The target was a plasmid stabilization system protein from Pseudomonadota. Its site combined a partly hydrophobic helical surface with a nonpolar patch formed mainly by strands.

Target sequence: MPAKPRLEWRPQASADLLQIVATIANDNPDAAQALKDEIEAKVGKLPDHPKLYKPSVRVKGLRELVVRSNYIVFYRESLERVEVVNVIHARRQLPPKGGRA

Starting nanobody (VHH): QVQLQESGGGLVQAGSSLRLACAATGSSISNYIVGWYRQAPGKQRGMVAIISSSGIAFYADSVKGRFTISRDNAKNTVYLQMNSLKPEDTATYYCHALASIGGGLGGDRPEYWGQGTQVTVSS

Structure prediction before any mutation:
């Protein structure tokens, strides 16, 4: 059976997640931990399903894993690896899903 | 510019402790995210511990409870206290500093790496 790709975090992506979590942890350490755990759990499943999430219209060559409607994990996939490139708090950068008329 | 110099590595027996230091020169790293990464031969470089400018830290699961990262901004230095060392901790340990301010999505952020310090843990 072919090996599944390795999961790698760019240092920038790890730092992105730390900054997001650190900001929340000042007021609510439990919420900060819960967000970290959720993001890491969803990212951790990417090697099993590297193409699960849509290609980014914002950054060509990357895919977007959206968490809680307002955090975006940008990643790239290949046969050998899944690379987490950035984690962004998408304040008003994401259009709402679904039809608004 | 920032230059990073690691120190404190060495050859120790399993169960021992070491304290690594990452001393920065050139500019203050007080507003940087600083971390320790390690690489063993034949393996990819992996995060060991990172610390925010405000002191919040993440650790790799393999080192939680044994390693502690800390920063002393007055000395422009970040430390990694490594307790209960195991042979699998054998690696070159690199200091990494990334500016907290910089481009957003896909932007360039000032980033610096040290040259590494060797930690070897014999059984």
């Amino acid at each position: 059976m072919p090996a599944k790709p390795r999961l790698e975090w760019r240092p920038q992506a790890s730092a992105d997640l730390l900054q997001i979590v650190a900001t929340i942890a000042n007021d609510n350490p439990d919420a900060a931990q819960a967000l970290k755990d959720e993001i890491e759990a969803k990212v951790g499943k990417l090697p099993d399903h590297p193409k699960l999430y849509k290609p980014s219209v914002r950054v060509k060559g990357l895919r977007e894993l959206v968490v809680r409607s307002n955090y975006i994990v940008f990643y790239r996939e290949s046969l050998e690896r899944v690379e987490v490139v950035n984690v962004i708090h998408a304040r008003r950068q994401l259009p709402p899903k679904g039809g608004r008329a | 510019q920032v230059q990073l110099q690691e120190s404190g590595g060495g050859l120790v027996q399993a169960g021992s402790s070491l304290r690594l230091a990452c001393a920065a020169t050139g500019s203050s790293i007080s507003n940087y995210i600083v971390g320790w990464y390690r690489q063993a031969p034949g393996k990819q470089r992996g995060m060991v511990a990172i610390i925010s400018s405000s002191g919040i830290a993440f650790y790799a699961d393999s080192v939680k409870g044994r390693f502690t990262i800390s920063r002393d901004n007055a000395k422009n230095t970040v430390y990694l206290q490594m307790n209960s060392l195991k042979p699998e901790d054998t690696a070159t340990y690199y200091c990494h500093a990334l500016a907290s301010i910089g481009g957003g999505l896909g932007g360039d952020r000032p980033e610096y790496w040290g040259q590494g310090t060797q930690v070897t843990v014999s059984s």

In the starting model, binder CDR2 covered the helix around target Leu18, framework residues met target Pro11, and CDR3 reached target Asp16 and the strand patch. Numbering is sequential along each chain and follows no antibody scheme. All structures were predicted, and binding outcomes were computed from them rather than measured. Each mutant was made from the best design so far, called the template.

## Mutant 1

Methionine in place of Ile51, with histidine in place of Arg109, was predicted to make binding far weaker. No reliable complex emerged. Ile51 had only grazed target Leu18, whereas Arg109 had formed a salt bridge with target Asp16 and a hydrogen bond to Gln19. Histidine, shorter and mostly neutral, probably could not replace these, although either edit could have been responsible.

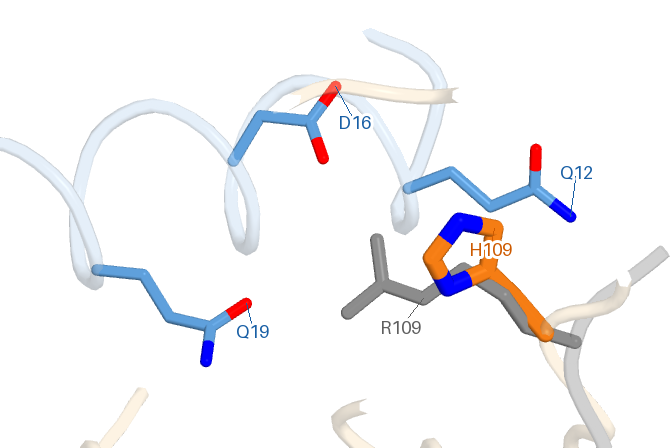
Histidine (new, orange) in place of Arg109 (old, gray), overlaid on the template pose, with target Gln12, Asp16 and Gln19 (blue). These views use one predicted model apiece and draw its polar contacts as dashes; the discussion ignores those that don't recur across predictions.

## Mutant 2

The binder received aspartate in place of Ile56 and asparagine in place of Arg109. Its predicted grip loosened greatly, and its placement became uncertain. Aspartate put a charge where isoleucine had rested on nonpolar target Leu18 and Ala22, while asparagine removed the charge facing target Asp16. Both were plausible costs.

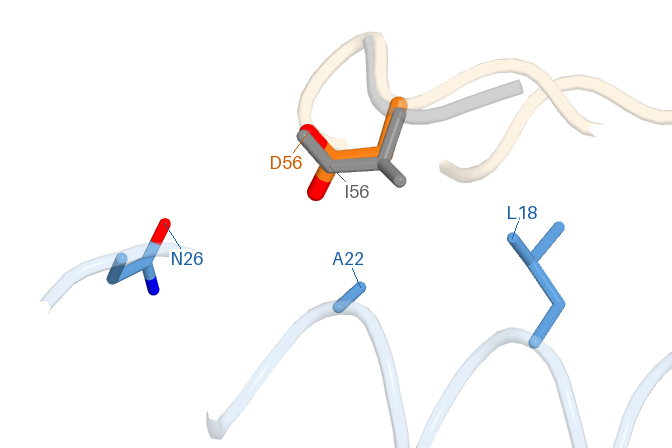
Aspartate in place of Ile56, overlaid on the template pose, with target Leu18, Ala22 and Asn26.

## Mutant 3

A mutant with tryptophan in place of Ile51 was built from the template. It was modelled as a far weaker binder, without a dependable pose. The marginal contact of Ile51 with target Leu18 did not explain this. The large ring may have disturbed the nanobody's own packing beneath CDR2.

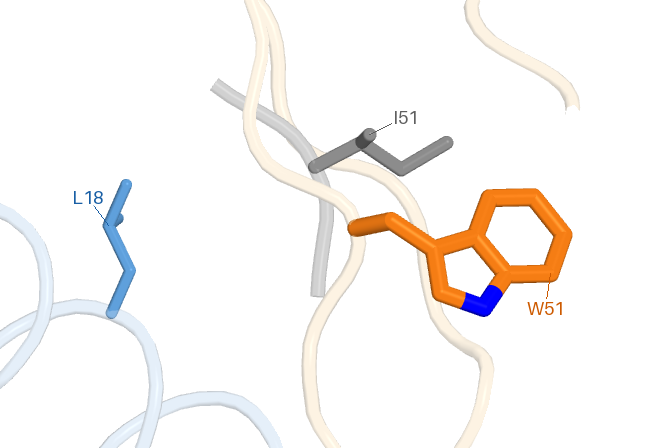
Tryptophan in place of Ile51, with target Leu18.

## Mutant 4

Introducing tryptophan in place of Ile50 and tyrosine in place of Leu105 was expected to weaken binding sharply. Ile50 had lain against target Ser14 and Leu18, and Leu105 against target Val59, Phe74, Asn86 and Ile88. The mutant could not be placed reliably, perhaps because one or both aromatic rings were too bulky.

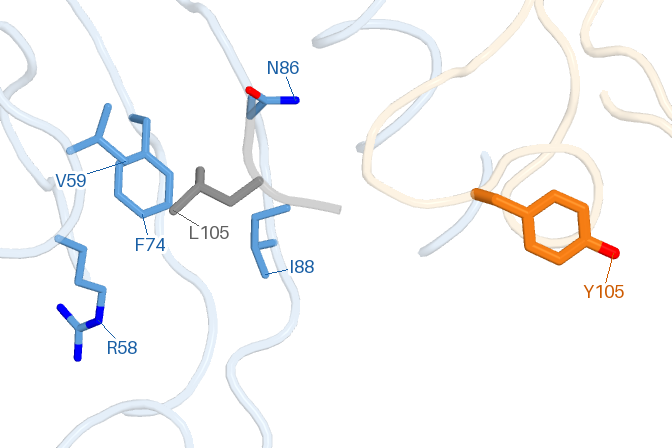
Tyrosine in place of Leu105, overlaid on the template pose, with target Arg58, Val59, Phe74, Asn86 and Ile88.

## Mutant 5

The binder was altered by leucine in place of Arg109. Its computed hold became much looser, with no trustworthy pose. Leucine could neither pair with target Asp16 nor hydrogen-bond to Gln19 through its side chain, so this single edit suggested that arginine's polar contacts helped anchor CDR3.

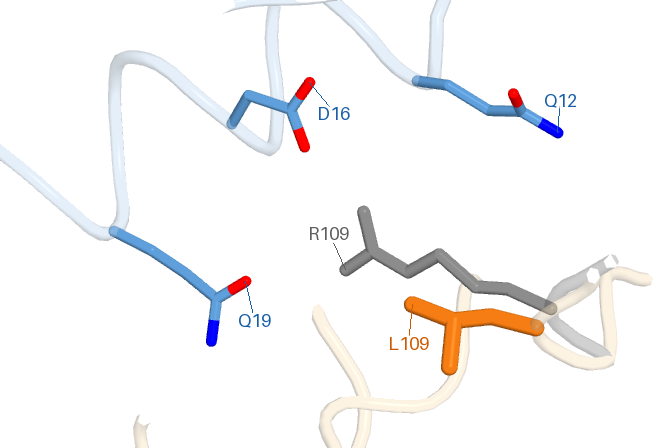
Leucine in place of Arg109, overlaid on the template pose, with target Gln12, Asp16 and Gln19.

## Mutant 6

This mutant carried arginine in place of Gly103. It was predicted to be the stronger binder and became the template. Neither residue touched the target consistently, so the contacts did not explain the gain. Replacing a glycine may have restrained the flexible CDR3 loop.

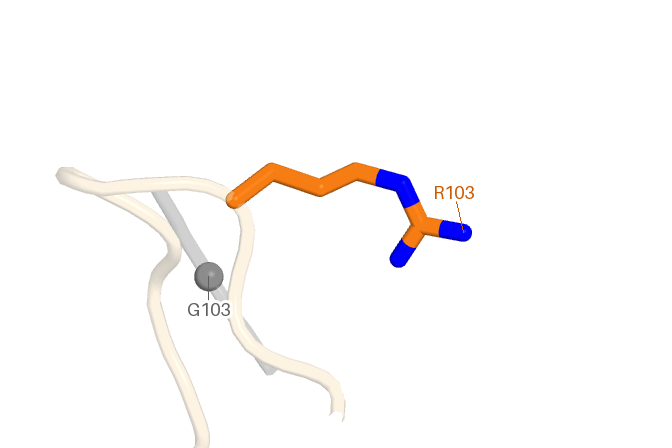
Arginine in place of Gly103, with the earlier binder overlaid on the new pose and no target residue near enough to draw.

## Mutant 7

Asparagine in place of Arg109, now alone, was predicted to make binding far weaker. The template's arginine still paired with target Asp16, whereas the mutant had no well-defined complex. A short, neutral amide apparently could not stand in for arginine's reach and charge. This edit may also have sufficed to impair mutant 2.

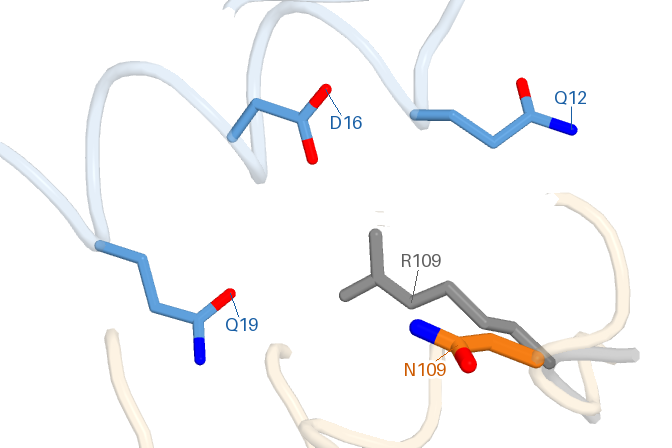
Asparagine in place of Arg109, overlaid on the template pose, with target Gln12, Asp16 and Gln19.

## Mutant 8

The binder was given threonine in place of Ile50. Its modelled grip slackened greatly, leaving its position unresolved. Threonine shares isoleucine's branching but is smaller and polar, so it probably covered target Ser14 and Leu18 less well while bringing a hydroxyl into a largely nonpolar contact.

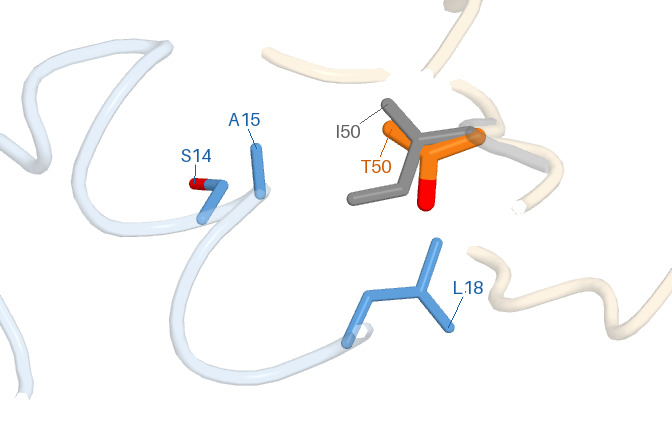
Threonine in place of Ile50, overlaid on the template pose, with target Ser14, Ala15 and Leu18.

## Mutant 9

A mutant was built with phenylalanine in place of Ile56 and leucine in place of Gly107. It was computed to be much the weaker binder and lacked a reliable pose. Phenylalanine may have crowded target Leu18 and Ala22, where isoleucine had fitted. Alternatively, Gly107, which had no persistent target contact, may have permitted a necessary bend in CDR3.

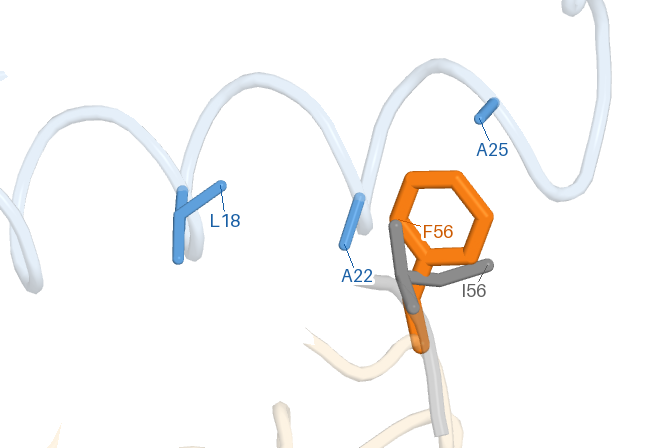
Phenylalanine in place of Ile56, with target Leu18, Ala22 and Ala25.

## Mutant 10

Proline in place of Ile56, together with leucine in place of Phe58, was expected to weaken binding. Pro56 kept target Ala22 but lost Leu18. Leu58 kept target Leu18 and Lys36 but no longer reached Leu17 or Val21. Thinner hydrophobic coverage of the helix was the likely cause, with each edit's share unknown.

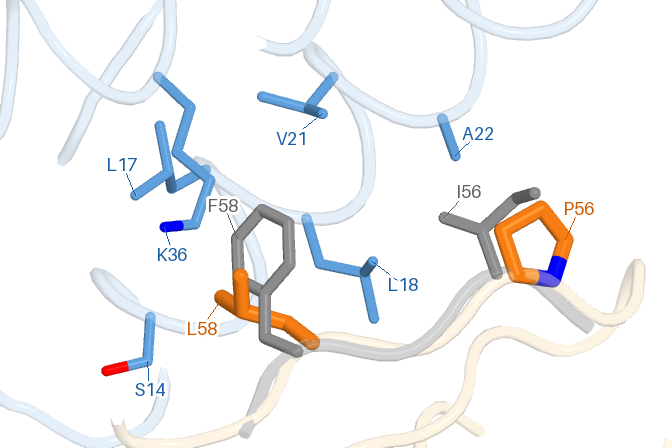
Leucine in place of Phe58 and proline in place of Ile56, with target Ser14, Leu17, Leu18, Val21, Ala22 and Lys36.

## Mutant 11

The binder received methionine in place of Ile50 and isoleucine in place of Phe58. Its predicted hold was greatly loosened, and no convincing complex formed. The original residues had both met target Leu18, with Ile50 also touching Ser14 and Phe58 reaching Leu17, Val21 and Lys36. Both replacements were hydrophobic, suggesting that shape also mattered here.

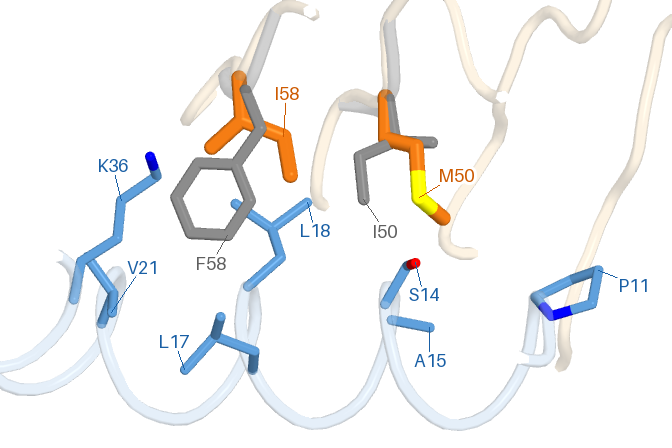
Isoleucine in place of Phe58 and methionine in place of Ile50, overlaid on the template pose, with target residues including Ser14, Leu17, Leu18, Val21 and Lys36.

## Mutant 12

This mutant combined valine in place of Ile56 with isoleucine in place of Leu98. It was modelled as the stronger binder, and both edits joined Arg103 in the template. Val56 still rested on target Leu18 and Ala22, and Ile98 on target Gln12, while binder Gln44 lost a hydrogen bond to target Glu8. These contacts did not account for the gain, though either branched side chain may have fitted more comfortably.

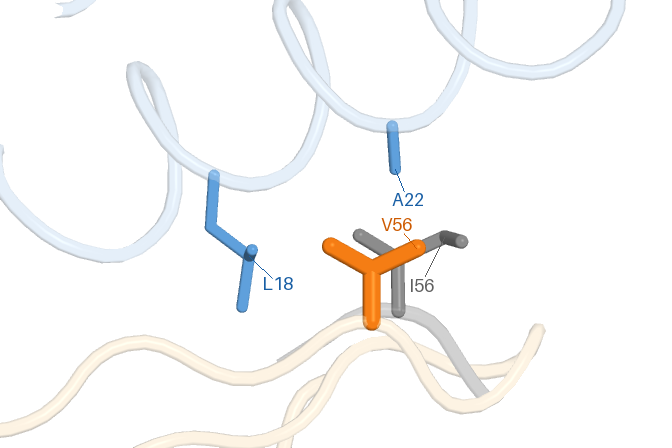
Valine in place of Ile56, with target Leu18 and Ala22.

## Mutant 13

Adding glycine in place of Ile101 and aspartate in place of Gly102 was predicted to tighten binding, and both edits were carried forward. Ile101 had merely brushed target Gln19, but Gly101 hydrogen-bonded to it through the backbone. Asp102 lightly touched target Gln19 and Gln93, where glycine had made no lasting contact. Moving the glycine along the loop may have let the backbone approach the helix, but neither edit was tested alone.

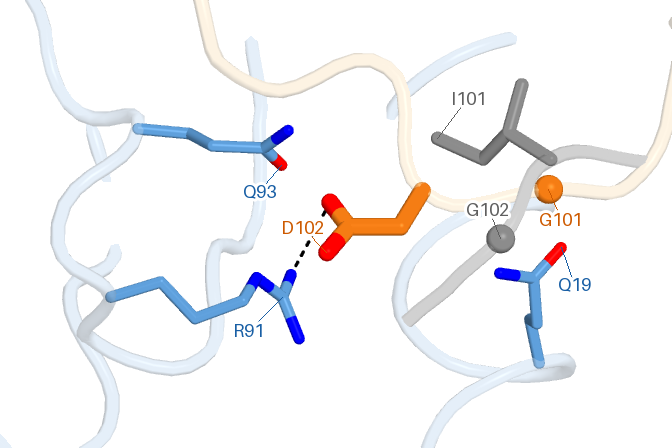
Glycine in place of Ile101 and aspartate in place of Gly102, with target Gln19, Arg91 and Gln93.

## Mutant 14

The binder was altered by tyrosine in place of Phe58. Its computed grip loosened greatly. Tyr58 kept target Lys36 and gained a hydrogen bond to Glu40, but lost Leu17, Leu18 and Val21. Elsewhere, binder Asp102 came to rest against target Arg92. The added hydroxyl apparently drew the ring off the hydrophobic surface, a loss the new contacts did not offset.

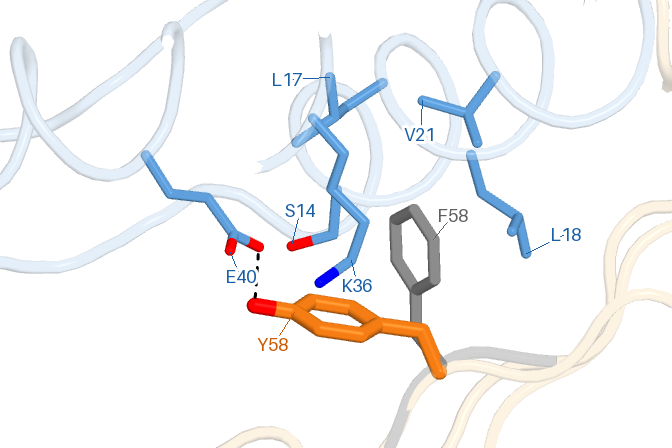
Tyrosine in place of Phe58, with target Ser14, Leu17, Leu18, Val21, Lys36 and Glu40.

## Mutant 15

A mutant with lysine in place of Ile33 and asparagine in place of Asp102 was built from the template. It was predicted to be a far weaker binder, with no secure placement. Ile33 in CDR1 had covered the methyl group of target Ala15, probably a poor setting for a long, charged chain. Neutralizing Asp102, which had skimmed target Gln19 and Gln93, may also have contributed.

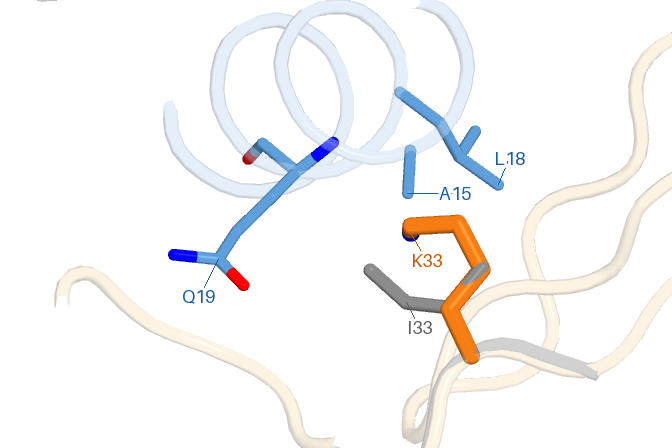
Lysine in place of Ile33, overlaid on the template pose, with target Ala15, Leu18 and Gln19.

## Mutant 16

Glutamine in place of Ile33, with histidine in place of Leu105, was expected to make binding much weaker. The nanobody sat differently. Gln33 left target Ala15 and hydrogen-bonded to the backbone of target Thr23. His105 gave up the patch around target Phe74 and Ile88, only grazing Thr23 and His89. Polar replacements seemed to have released one or both hydrophobic anchors.

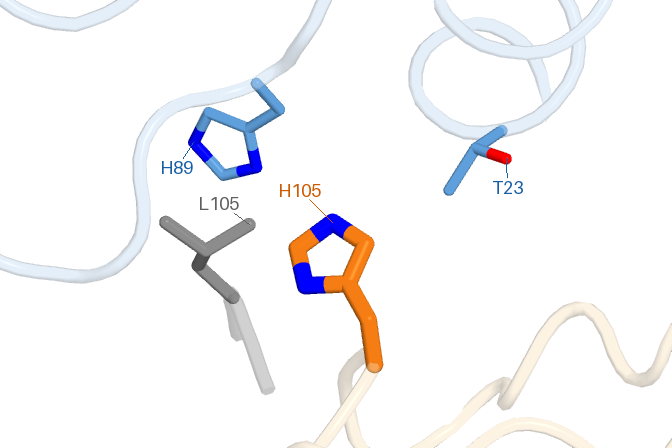
Histidine in place of Leu105, with target Thr23 and His89 and the earlier binder overlaid on the new pose.

## Mutant 17

The binder received leucine in place of Ile98 and arginine in place of Asp102. Its modelled hold became far looser, and its pose shifted. Residue 98 moved from target Gln12 to Gln19, while Arg102 lost aspartate's light contacts and found no stable partner. Leu98 had suited the original pose in earlier templates, making the charge reversal the likelier cause, though it was not isolated.

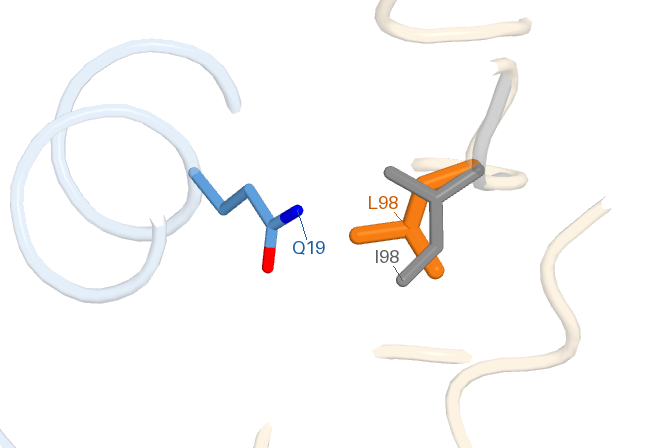
Leucine in place of Ile98, with target Gln19 and the earlier binder overlaid on the new pose.

## Mutant 18

This mutant carried serine in place of Val56 and glycine in place of Asp102. It was computed to be the weaker binder. Ser56 retained target Ala22 but lost Leu18, and Gly102 no longer brushed target Gln19 or Gln93. Binder Gln44 gained contact with target Arg6, while binder Leu105 lost target Asn86. Reduced nonpolar coverage, a more mobile CDR3 or both could have explained the decline.

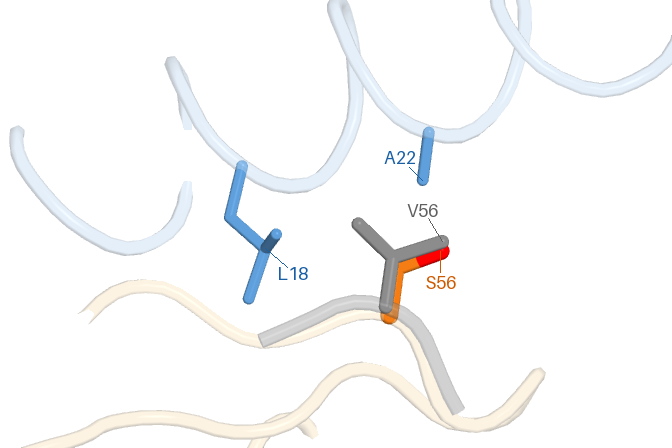
Serine in place of Val56, with target Leu18 and Ala22.

## The final design and the target's preferences

Mutant 13 was the best design overall, carrying Val56, Ile98, Gly101, Asp102 and Arg103. It was predicted to bind far better than the starting nanobody, and its interface was modelled with confidence.

Final sequence: QVQLQESGGGLVQAGSSLRLACAATGSSISNYIVGWYRQAPGKQRGMVAIISSSGVAFYADSVKGRFTISRDNAKNTVYLQMNSLKPEDTATYYCHAIASGDRGLGGDRPEYWGQGTQVTVSS

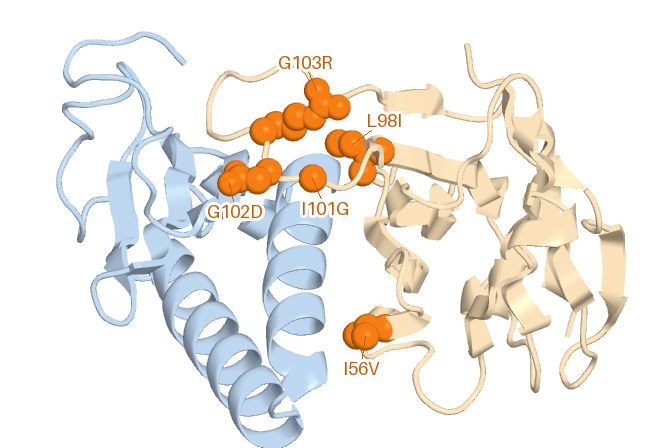
The final complex, with the target pale blue, the binder pale orange and side chains that differ from the start as orange spheres.

The predictions favored closely fitted nonpolar side chains around target Leu18: isoleucine at binder position 50, phenylalanine at 58, and valine or isoleucine at 56. They also favored the long, positive Arg109 opposite target Asp16. Binder Ile33 on target Ala15 and binder Leu105 on the strand patch appeared best kept aliphatic, although both were edited only in pairs. Binder Tyr37, His96 and Trp113 surrounded target Pro11 and went untested.

Predicted gains came from conservative edits at positions 56 and 98 together, and from reworking CDR3 positions 101 to 103, where the backbone came to bond with target Gln19. The predictions argued against removing Arg109, putting hydroxyl-bearing side chains at 50 or 58, and placing a bulky ring at 51. They also disfavored trading hydrophobic coverage of the helix for a new hydrogen bond.